User: What surface of the Paenibacillus DUF2071 domain-containing protein does this 66-residue minibinder cover?

Target: MKPDEILEIHKHRPFELPEGSWVMRQVWHDLLFAHWPIEKELITPHIPKDLQLDLWQGAAWVTISPFYIRPLHIRWLPPPPFVRSFLEFNMRTYVTYKNRPGIYLLSVDASSRLAVEAARFAGLPYLNADMSMKQRDGMFYYASERKDRRGESASFKGIYYPTSSEVFHASHNSQLYWLTERYRLYTQKRNGVMLAIDIHHIPWPLQTAELTIEKNSIGEVLEIKPPNSKKPILTYSGRQDVLIWPPKKVESRE

Starting binder: MTQEEQLKELIEIVEDKDMKKFIKKVLKRHKEFIKEGGGADLAPFKFRVQIYIVMAKTFIRLQKEQ

Folding the sequences together gives this model.
């Protein structure tokens, strides 16, 4: 989908499109959303004090998302060699700042060392991991082993797949909309500066999904462990074209 | 060091043919953009060029580790 076409579809956003020009386009593929409720007291220590933890029915929520990115394009510059495609595994929670809802990245791993260093320059807490993704019989076998001294060792291994052929969008005011239709990422640099990164895309084309986790220590190293008795909310998206704006400070006096 | 100086240094250091060609293209775009004045787009453009400088420096470091 062309960027201008993506920009024309924006009424689903909880707030207006960002000012200025987008700087990067990424196409996200074969993404799983796996959401669990979690006690807010487990999340609160990880969140900058200026951000408000966003709750659904009194609970905080965490999400893991394995996926891959192909291609990555920085606007008005030639395509970068050796970083056109890579795998990403992230874990996020939900926050708001001055009534602008977004996500907060609790953990983010990528397979490209070049992409990791670029993202860290932009203020995002990316870590490098050895990662693989294979597709067999409609199922995705996804594995990640963190190999970055800037974070604790952690791993993920799981199998996920869509369970419906029909594509749907989250209804406005639904929990699924609240979990997935997020257009701002908040992050804090090591020096304490809080940044916002705005993104834009069309409403998520979702399918129902299943997940089997063989190994997941990502949340354990953060002391964030969802209740074993709760089944996650699961959806899959085959493709999303994402436009990304430059980071901007949010702790500056407004 | 200016971004132009950094790009020129990287071109001299990098051994990989494809990466060198890429950095030369980035330098060319950088010179063209600065010559055109930039205006309100200057800071976002410099940010994008700096992303590529970071990638190139990382690439060179990884090559030395092999």
């Amino acid at each position: 989908m062309k960027p201008d076409e993506i920009l024309e579809i924006h009424k689903h956003r909880p707030f207006e499109l960002p000012e200025g020009s987008w700087v990067m386009r990424q196409v996200w593929h074969d993404l799983l959303f796996a959401h669990w409720p979690i006690e807010k007291e487990l999340i609160t220590p990880h969140i900058p004090k200026d951000l408000q933890l966003d709750l659904w029915q009194g609970a905080a929520w965490v999400t893991i998302s394995p996926f891959y990115i192909r291609p990555l394009h920085i606007r008005w510059l030639p395509p970068p060699p050796f970083v056109r495609s890579f795998l990403e595994f992230n874990m996020r929670t939900y926050v708001t700042y001055k009534n602008r809802p977004g996500i907060y990245l609790l953990s983010v791993d990528a397979s490209s060392r070049l992409a990791v260093e670029a993202a860290r320059f932009a203020g995002l807490p990316y870590l490098n991991a050895d990662m693989s993704m294979k597709q067999r019989d409609g199922m995705f076998y996804y594995a990640s082993e963190r190999k970055d001294r800037r974070g604790e060792s952690a791993s993920f291994k799981g199998i996920y797949y869509p369970t419906s052929s029909e594509v749907f969008h989250a209804s406005h005011n639904s929990q699924l909309y609240w979990l997935t239709e997020r257009y701002r990422l908040y992050t804090q640099k090591r020096n304490g500066v809080m940044l916002a990164i705005d993104i834009h895309h069309i409403p998520w084309p979702l399918q129902t999904a299943e997940l089997t986790i063989e190994k997941n220590s990502i949340g354990e190293v953060l002391e964030i462990k969802p209740p074993n008795s709760k089944k996650p909310i699961l959806t899959y998206s085959g493709r999303q074209d994402v436009l990304i704006w430059p980071p901007k400070k949010v702790e500056s006096r407004e | 060091m200016t971004q132009e100086e950094q790009l020129k240094e990287l071109i001299e250091i990098v051994e990989d043919k494809d990466m060198k060609k890429f950095i030369k293209k980035v330098l060319k775009r950088h010179k063209e953009f600065i010559k055109e004045g930039g205006g309100a787009d200057l800071a976002p453009f410099k940010f994008r060029v700096q992303i590529y400088i970071v990638m190139a420096k990382t690439f060179i470091r990884l090559q030395k580790e092999q």

Advisor: A largely hydrophobic one. The binder's second helix lies along the target's proline-rich loop, Trp76 to Val83. Its third helix also reaches the target's strand residues Val23 and Ile74 and a helical stretch from Arg113 to Ala122. All structures and binding outcomes here are computed, not measured.

User: Binder Ala56, in helix 3, has no steady target contact. Does A56F favour binding or disfavour it?

Advisor: Favours it, the predictions say. Phe56 makes no steady contact either, so the benefit may be indirect. Among other shifts, binder Phe22 gains target Phe82 and binder Val49 gains target Leu77. This variant becomes the working design.

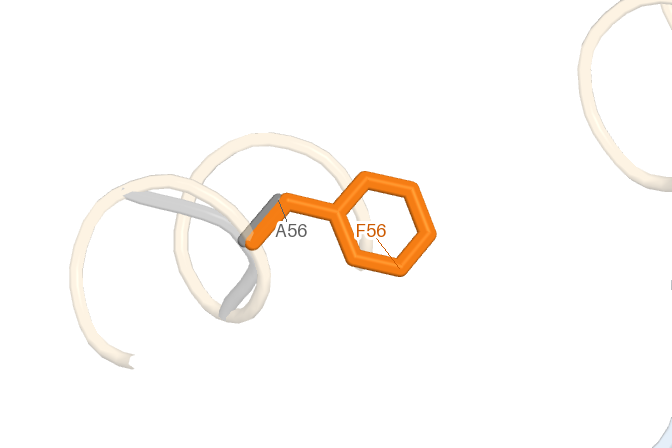
A56F, with the old side chain gray and the new one orange; target residues, blue in other close-ups, are too distant to appear. Here and below, any dashes link polar atoms that lie close in one sampled model; only those that persist from model to model count as bonds in the text.

User: Binder Thr58, in helix 3, rests against target Leu114 and Glu117. Is T58V tolerated without loss of affinity?

Advisor: No, predicted affinity falls. Valine keeps both partners, though some packing elsewhere is lost, including binder Met55 against target Val83. Threonine's hydroxyl may better suit a spot beside a charged glutamate. Thr58 stays.

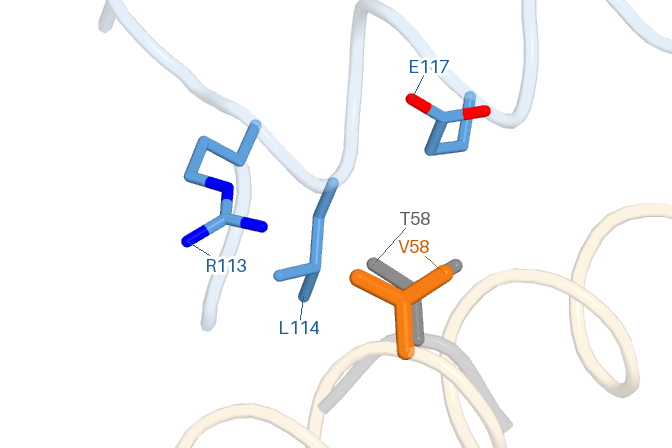
T58V beside target Arg113, Leu114 and Glu117.

User: Binder Tyr52, in helix 3, touches target Ile74, Leu77 and Pro80 and hydrogen-bonds to the backbone of Pro78. Would Y52F tighten or loosen the grip?

Advisor: Loosen it, as modelled. Phenylalanine keeps the three packing contacts but lacks the hydroxyl, so the missing hydrogen bond is the likely cost. Tyrosine is retained.

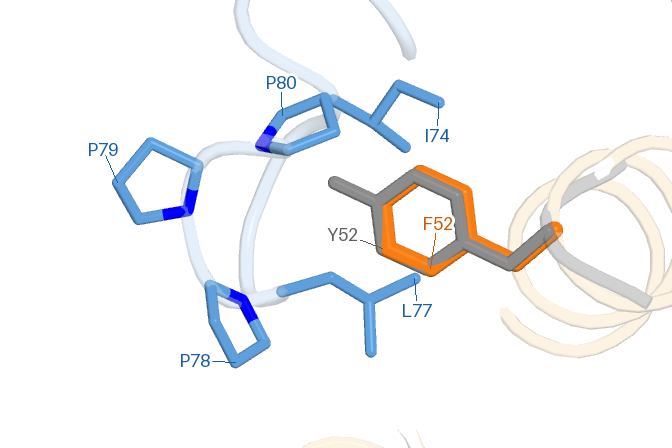
Y52F with target Ile74 and Leu77 through Pro80.

User: Binder Lys25, in helix 2, only grazes target Pro78, while binder Tyr52 sits against that same loop. Should I expect K25F with Y52N to leave binding intact, or change it?

Advisor: Expect it to change, much for the worse. Phe25 settles on target Pro78, but Asn52 loses the hydrogen bond and scarcely reaches tyrosine's packing partners. Losing both ring and hydroxyl is the probable cause, although the two changes aren't separated here. Neither is kept.

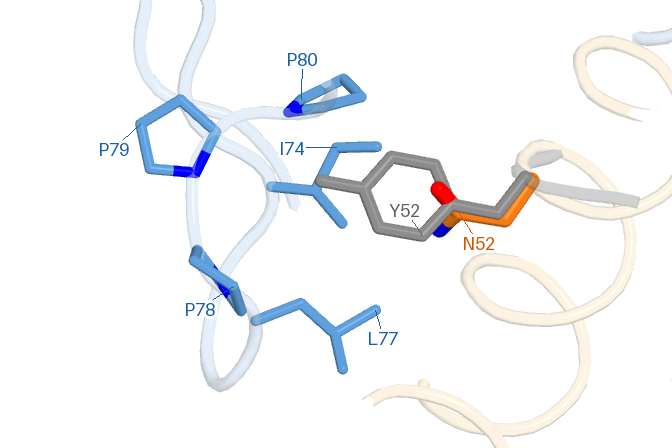
Y52N with target Ile74 and Leu77 through Pro80.

User: Binder Val26, in helix 2, touches target Pro78. Relative to the working design, is the V26L variant a tighter or a looser binder?

Advisor: Far looser, by prediction. Leucine meets target Leu77 instead, while binder Arg29, Phe45 and Val49 all lose that residue. The longer side chain seems to crowd out its neighbours, so valine remains.

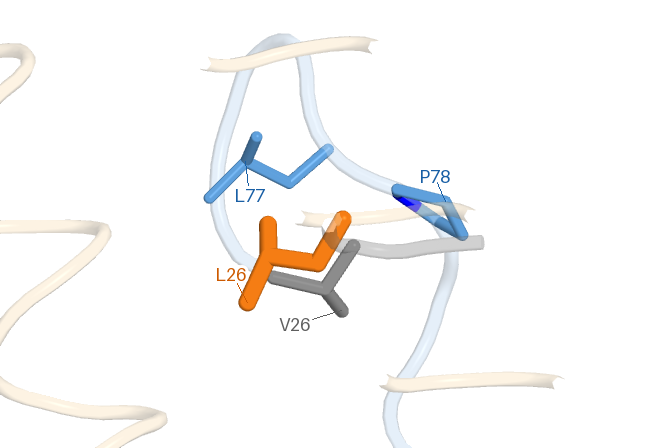
V26L near target Leu77 and Pro78.

User: In helix 3, binder Phe45 contacts target Leu77, and binder Arg48 lies against target Val23, Ile74 and Arg75, hydrogen-bonding to the last one's backbone. Does F45A with R48M favour binding or disfavour it?

Advisor: The pair is predicted to favour it. Ala45 touches target Trp76, and Met48 keeps target Val23 and Ile74 without the hydrogen bond. Binder Phe33 also gains Trp76, and binder Asp41 hydrogen-bonds to target Ser21. Alanine may make room for the tryptophan, and methionine may suit the nonpolar strand residues, but neither can be credited alone. Both join A56F in the working design.

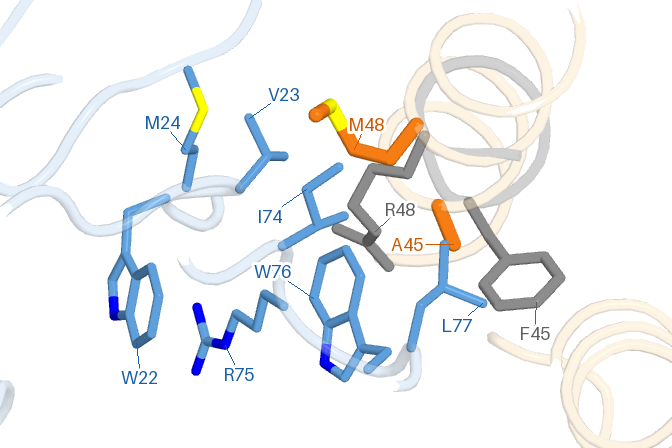
F45A and R48M with target Val23 and Ile74 through Leu77.

User: Binder Phe33, in helix 2, now leans on target Trp76, and binder Tyr52 still holds the loop. Is F33H with Y52G tolerated without loss of affinity?

Advisor: No, computed affinity drops. His33 still touches Trp76, whereas Gly52 has no lasting target contact. Removing tyrosine probably hurts again, and glycine can destabilise a helix, though histidine may contribute too. The pair is dropped.

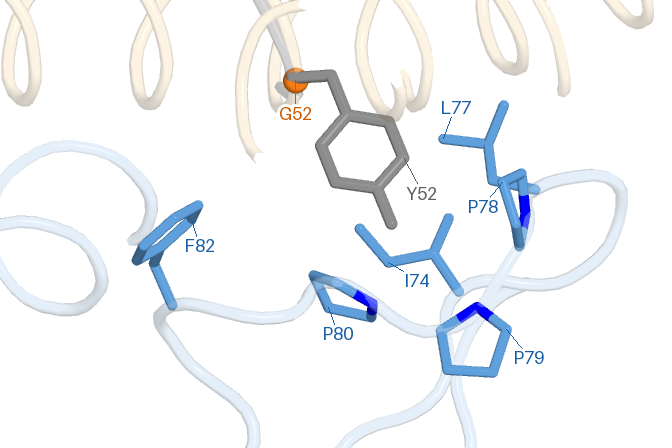
Y52G with target Ile74, Leu77 through Pro80, and Phe82.

User: Binder Arg29, in helix 2, hydrogen-bonds to the target's Trp76 backbone and touches Leu77 and Pro78. Would R29K tighten or loosen the grip?

Advisor: Neither, likely, going by the predictions. Lysine keeps only target Pro78, which suggests that arginine's hydrogen bond adds little overall. The working design stays as it is.

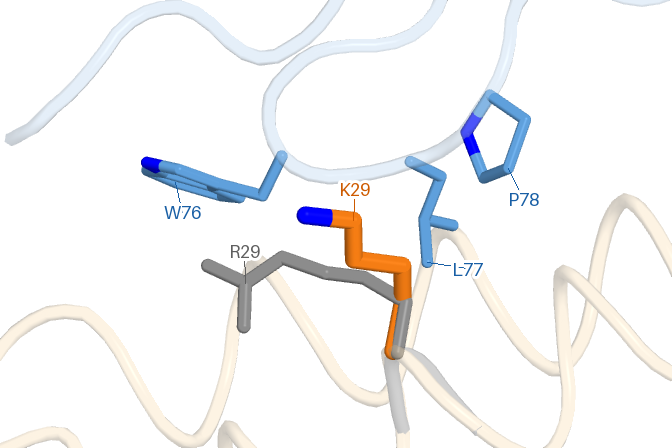
R29K beside target Trp76, Leu77 and Pro78.

User: Binder Lys25 still just brushes target Pro78. Should I expect K25R to leave binding intact, or change it?

Advisor: Expect it to stay intact. Arginine makes fuller contact with Pro78, but this spot may be too peripheral to matter much. The change isn't carried forward.

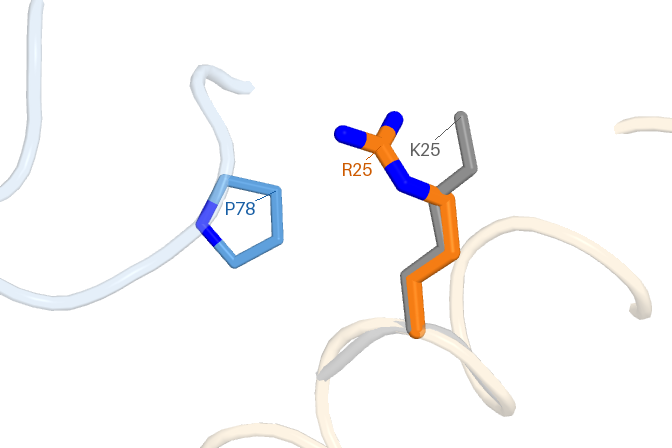
K25R next to target Pro78.

User: Back at binder Arg29, with its hold on target Trp76 through Pro78, is the R29H variant tighter or looser than the working design?

Advisor: Neither; predicted affinity is about the same. Histidine, like lysine, touches only Pro78, again implying that the other contacts are dispensable. Arginine remains.

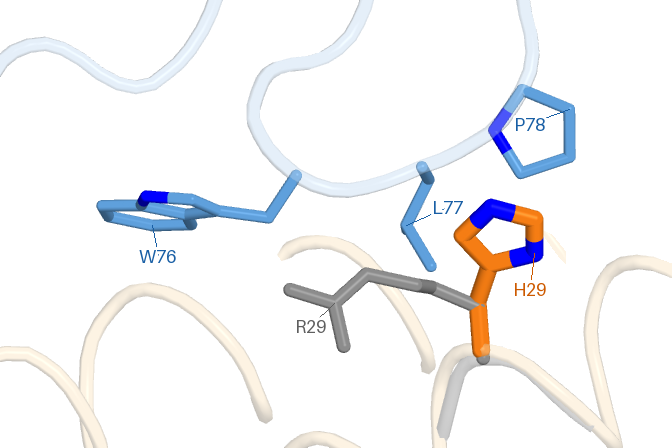
R29H beside target Trp76, Leu77 and Pro78.

User: Binder Asp41, in helix 3, hydrogen-bonds to target Ser21 and touches Trp76. Does D41W favour binding or disfavour it?

Advisor: Neither, it seems from the modelling. The new ring lies against target Trp76 and the hydrogen bond disappears. Either the bond is worth little or the packing compensates. Aspartate stays.

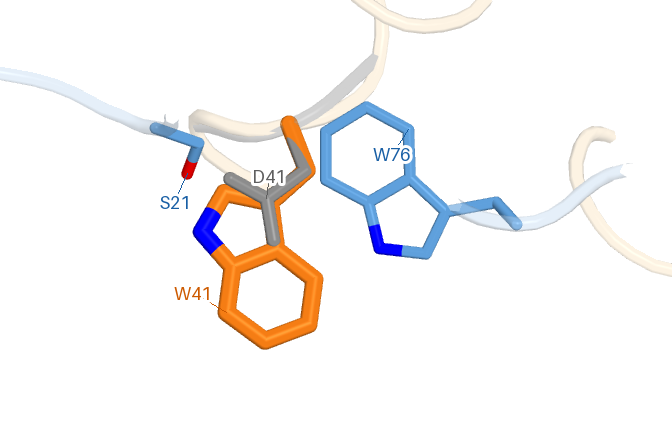
D41W with target Ser21 and Trp76.

User: In helix 3, binder Ile51 sits on target Ala118 and Phe121, and binder Phe56 now reaches target Phe82. Is I51L with F56W tolerated without loss of affinity?

Advisor: No, a large loss is predicted. Both new residues keep the same partners, and little shifts elsewhere, so the contacts don't explain it. Leucine's different branching or tryptophan's bulk might fit poorly. Neither is adopted.

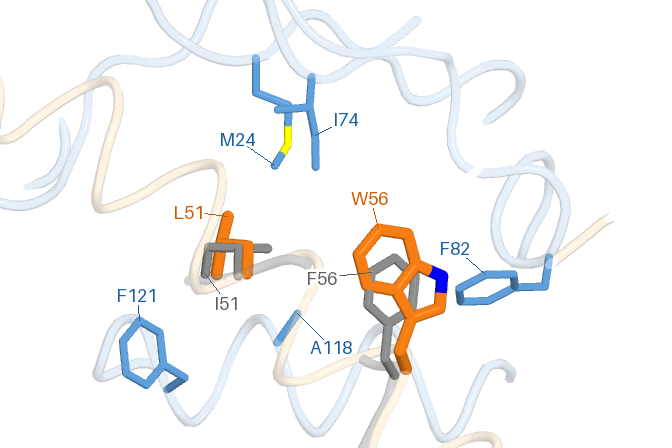
I51L and F56W with target Met24, Ile74, Phe82, Ala118 and Phe121.

User: Also in helix 3, binder Phe47 contacts target Phe121, Ala122 and Pro247, and binder Val54 contacts target Glu117 and Phe121. Would F47Q with V54F tighten or loosen the grip?

Advisor: Loosen it, the predictions indicate. Gln47 gives up all three partners and merely skims target Pro246. Phe54 adds target Ala118, but binder Ile51 loses it, and binder Gln50 loses target Phe121. Lost aromatic packing, crowding or both could be responsible. The pair is set aside.

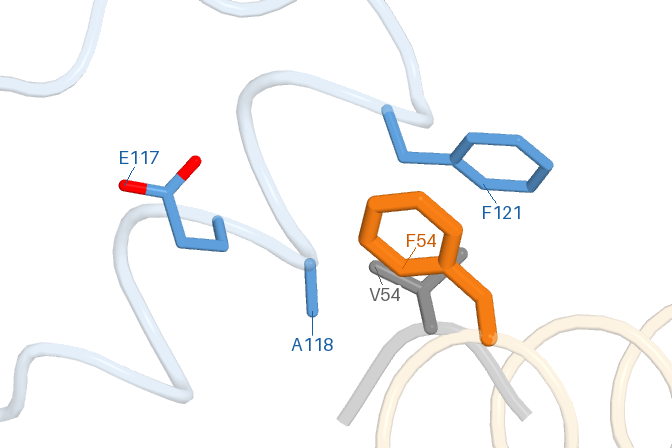
V54F against target Glu117, Ala118 and Phe121.

User: In the same helix, binder Met48 touches target Val23 and Ile74, and binder Val49 touches target Leu77. Should I expect M48S with V49T to leave binding intact, or change it?

Advisor: Leave it intact, as computed. Ser48 hydrogen-bonds to the backbone of target Arg75, while Thr49 hardly reaches Leu77, which binder Val26 picks up. The new contacts may offset the lost packing. The working design is unchanged.

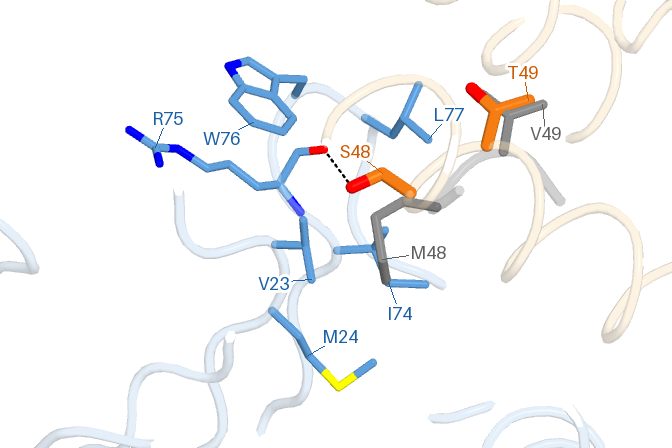
M48S and V49T with target Val23, Met24 and Ile74 through Leu77.

User: Binder Arg61, in helix 3, sits near the like charge of target Arg113, and binder Arg29 contacts target Trp76 through Pro78. Is the variant with R29K and R61L tighter or looser than the working design?

Advisor: Neither; modelled affinity roughly matches. Lys29 again keeps only Pro78, and Leu61 has no stable target contact. Since R29K alone is about neutral, the charge repulsion probably costs little. Neither change is taken up.

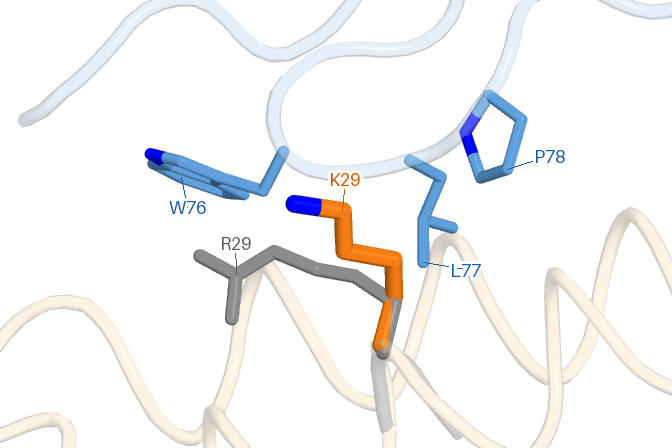
R29K with target Trp76 through Pro78.

User: Which design is best overall?

Advisor: The one carrying A56F, F45A and R48M. It is predicted to bind far better than the start, and its interface is modelled with confidence.

Final binder: MTQEEQLKELIEIVEDKDMKKFIKKVLKRHKEFIKEGGGADLAPAKFMVQIYIVMFKTFIRLQKEQ

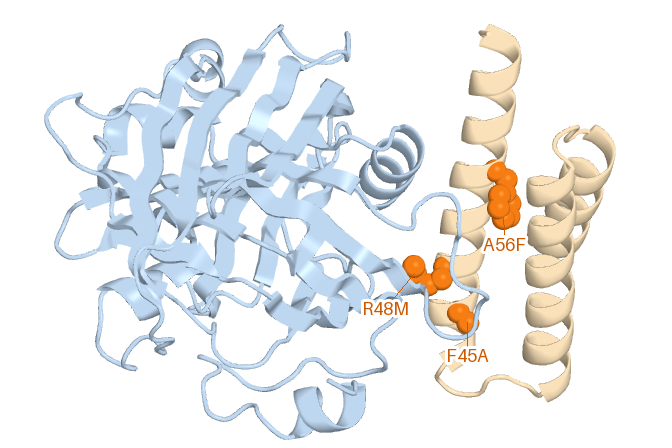
The final complex, target pale blue and binder pale orange, with side chains that differ from the start as orange spheres.

User: What does this target want from a binder?

Advisor: The predictions favour closely fitted hydrophobic packing on both its loop and its helical stretch. At the loop, the clearest preference is binder Tyr52, with a ring for packing and a hydroxyl for the backbone of target Pro78. Binder Phe22 spans the prolines, though it is never varied, and position 26 prefers compact valine to leucine. Phenylalanine beats alanine at 56, and Ala45 with Met48 is favoured as a pair.

Along the helical stretch, the predictions favour binder Thr58 over valine. They also support keeping the binder's aromatic Phe47 and branched Ile51 and Val54 around target Phe121, though that evidence comes from paired changes.

Binder positions 25, 29, 41 and 61, and 48 with 49, accept some substitutions without predicted gain. Avoid replacing Tyr52, and be wary of adding bulk where neighbouring side chains already pack against the target.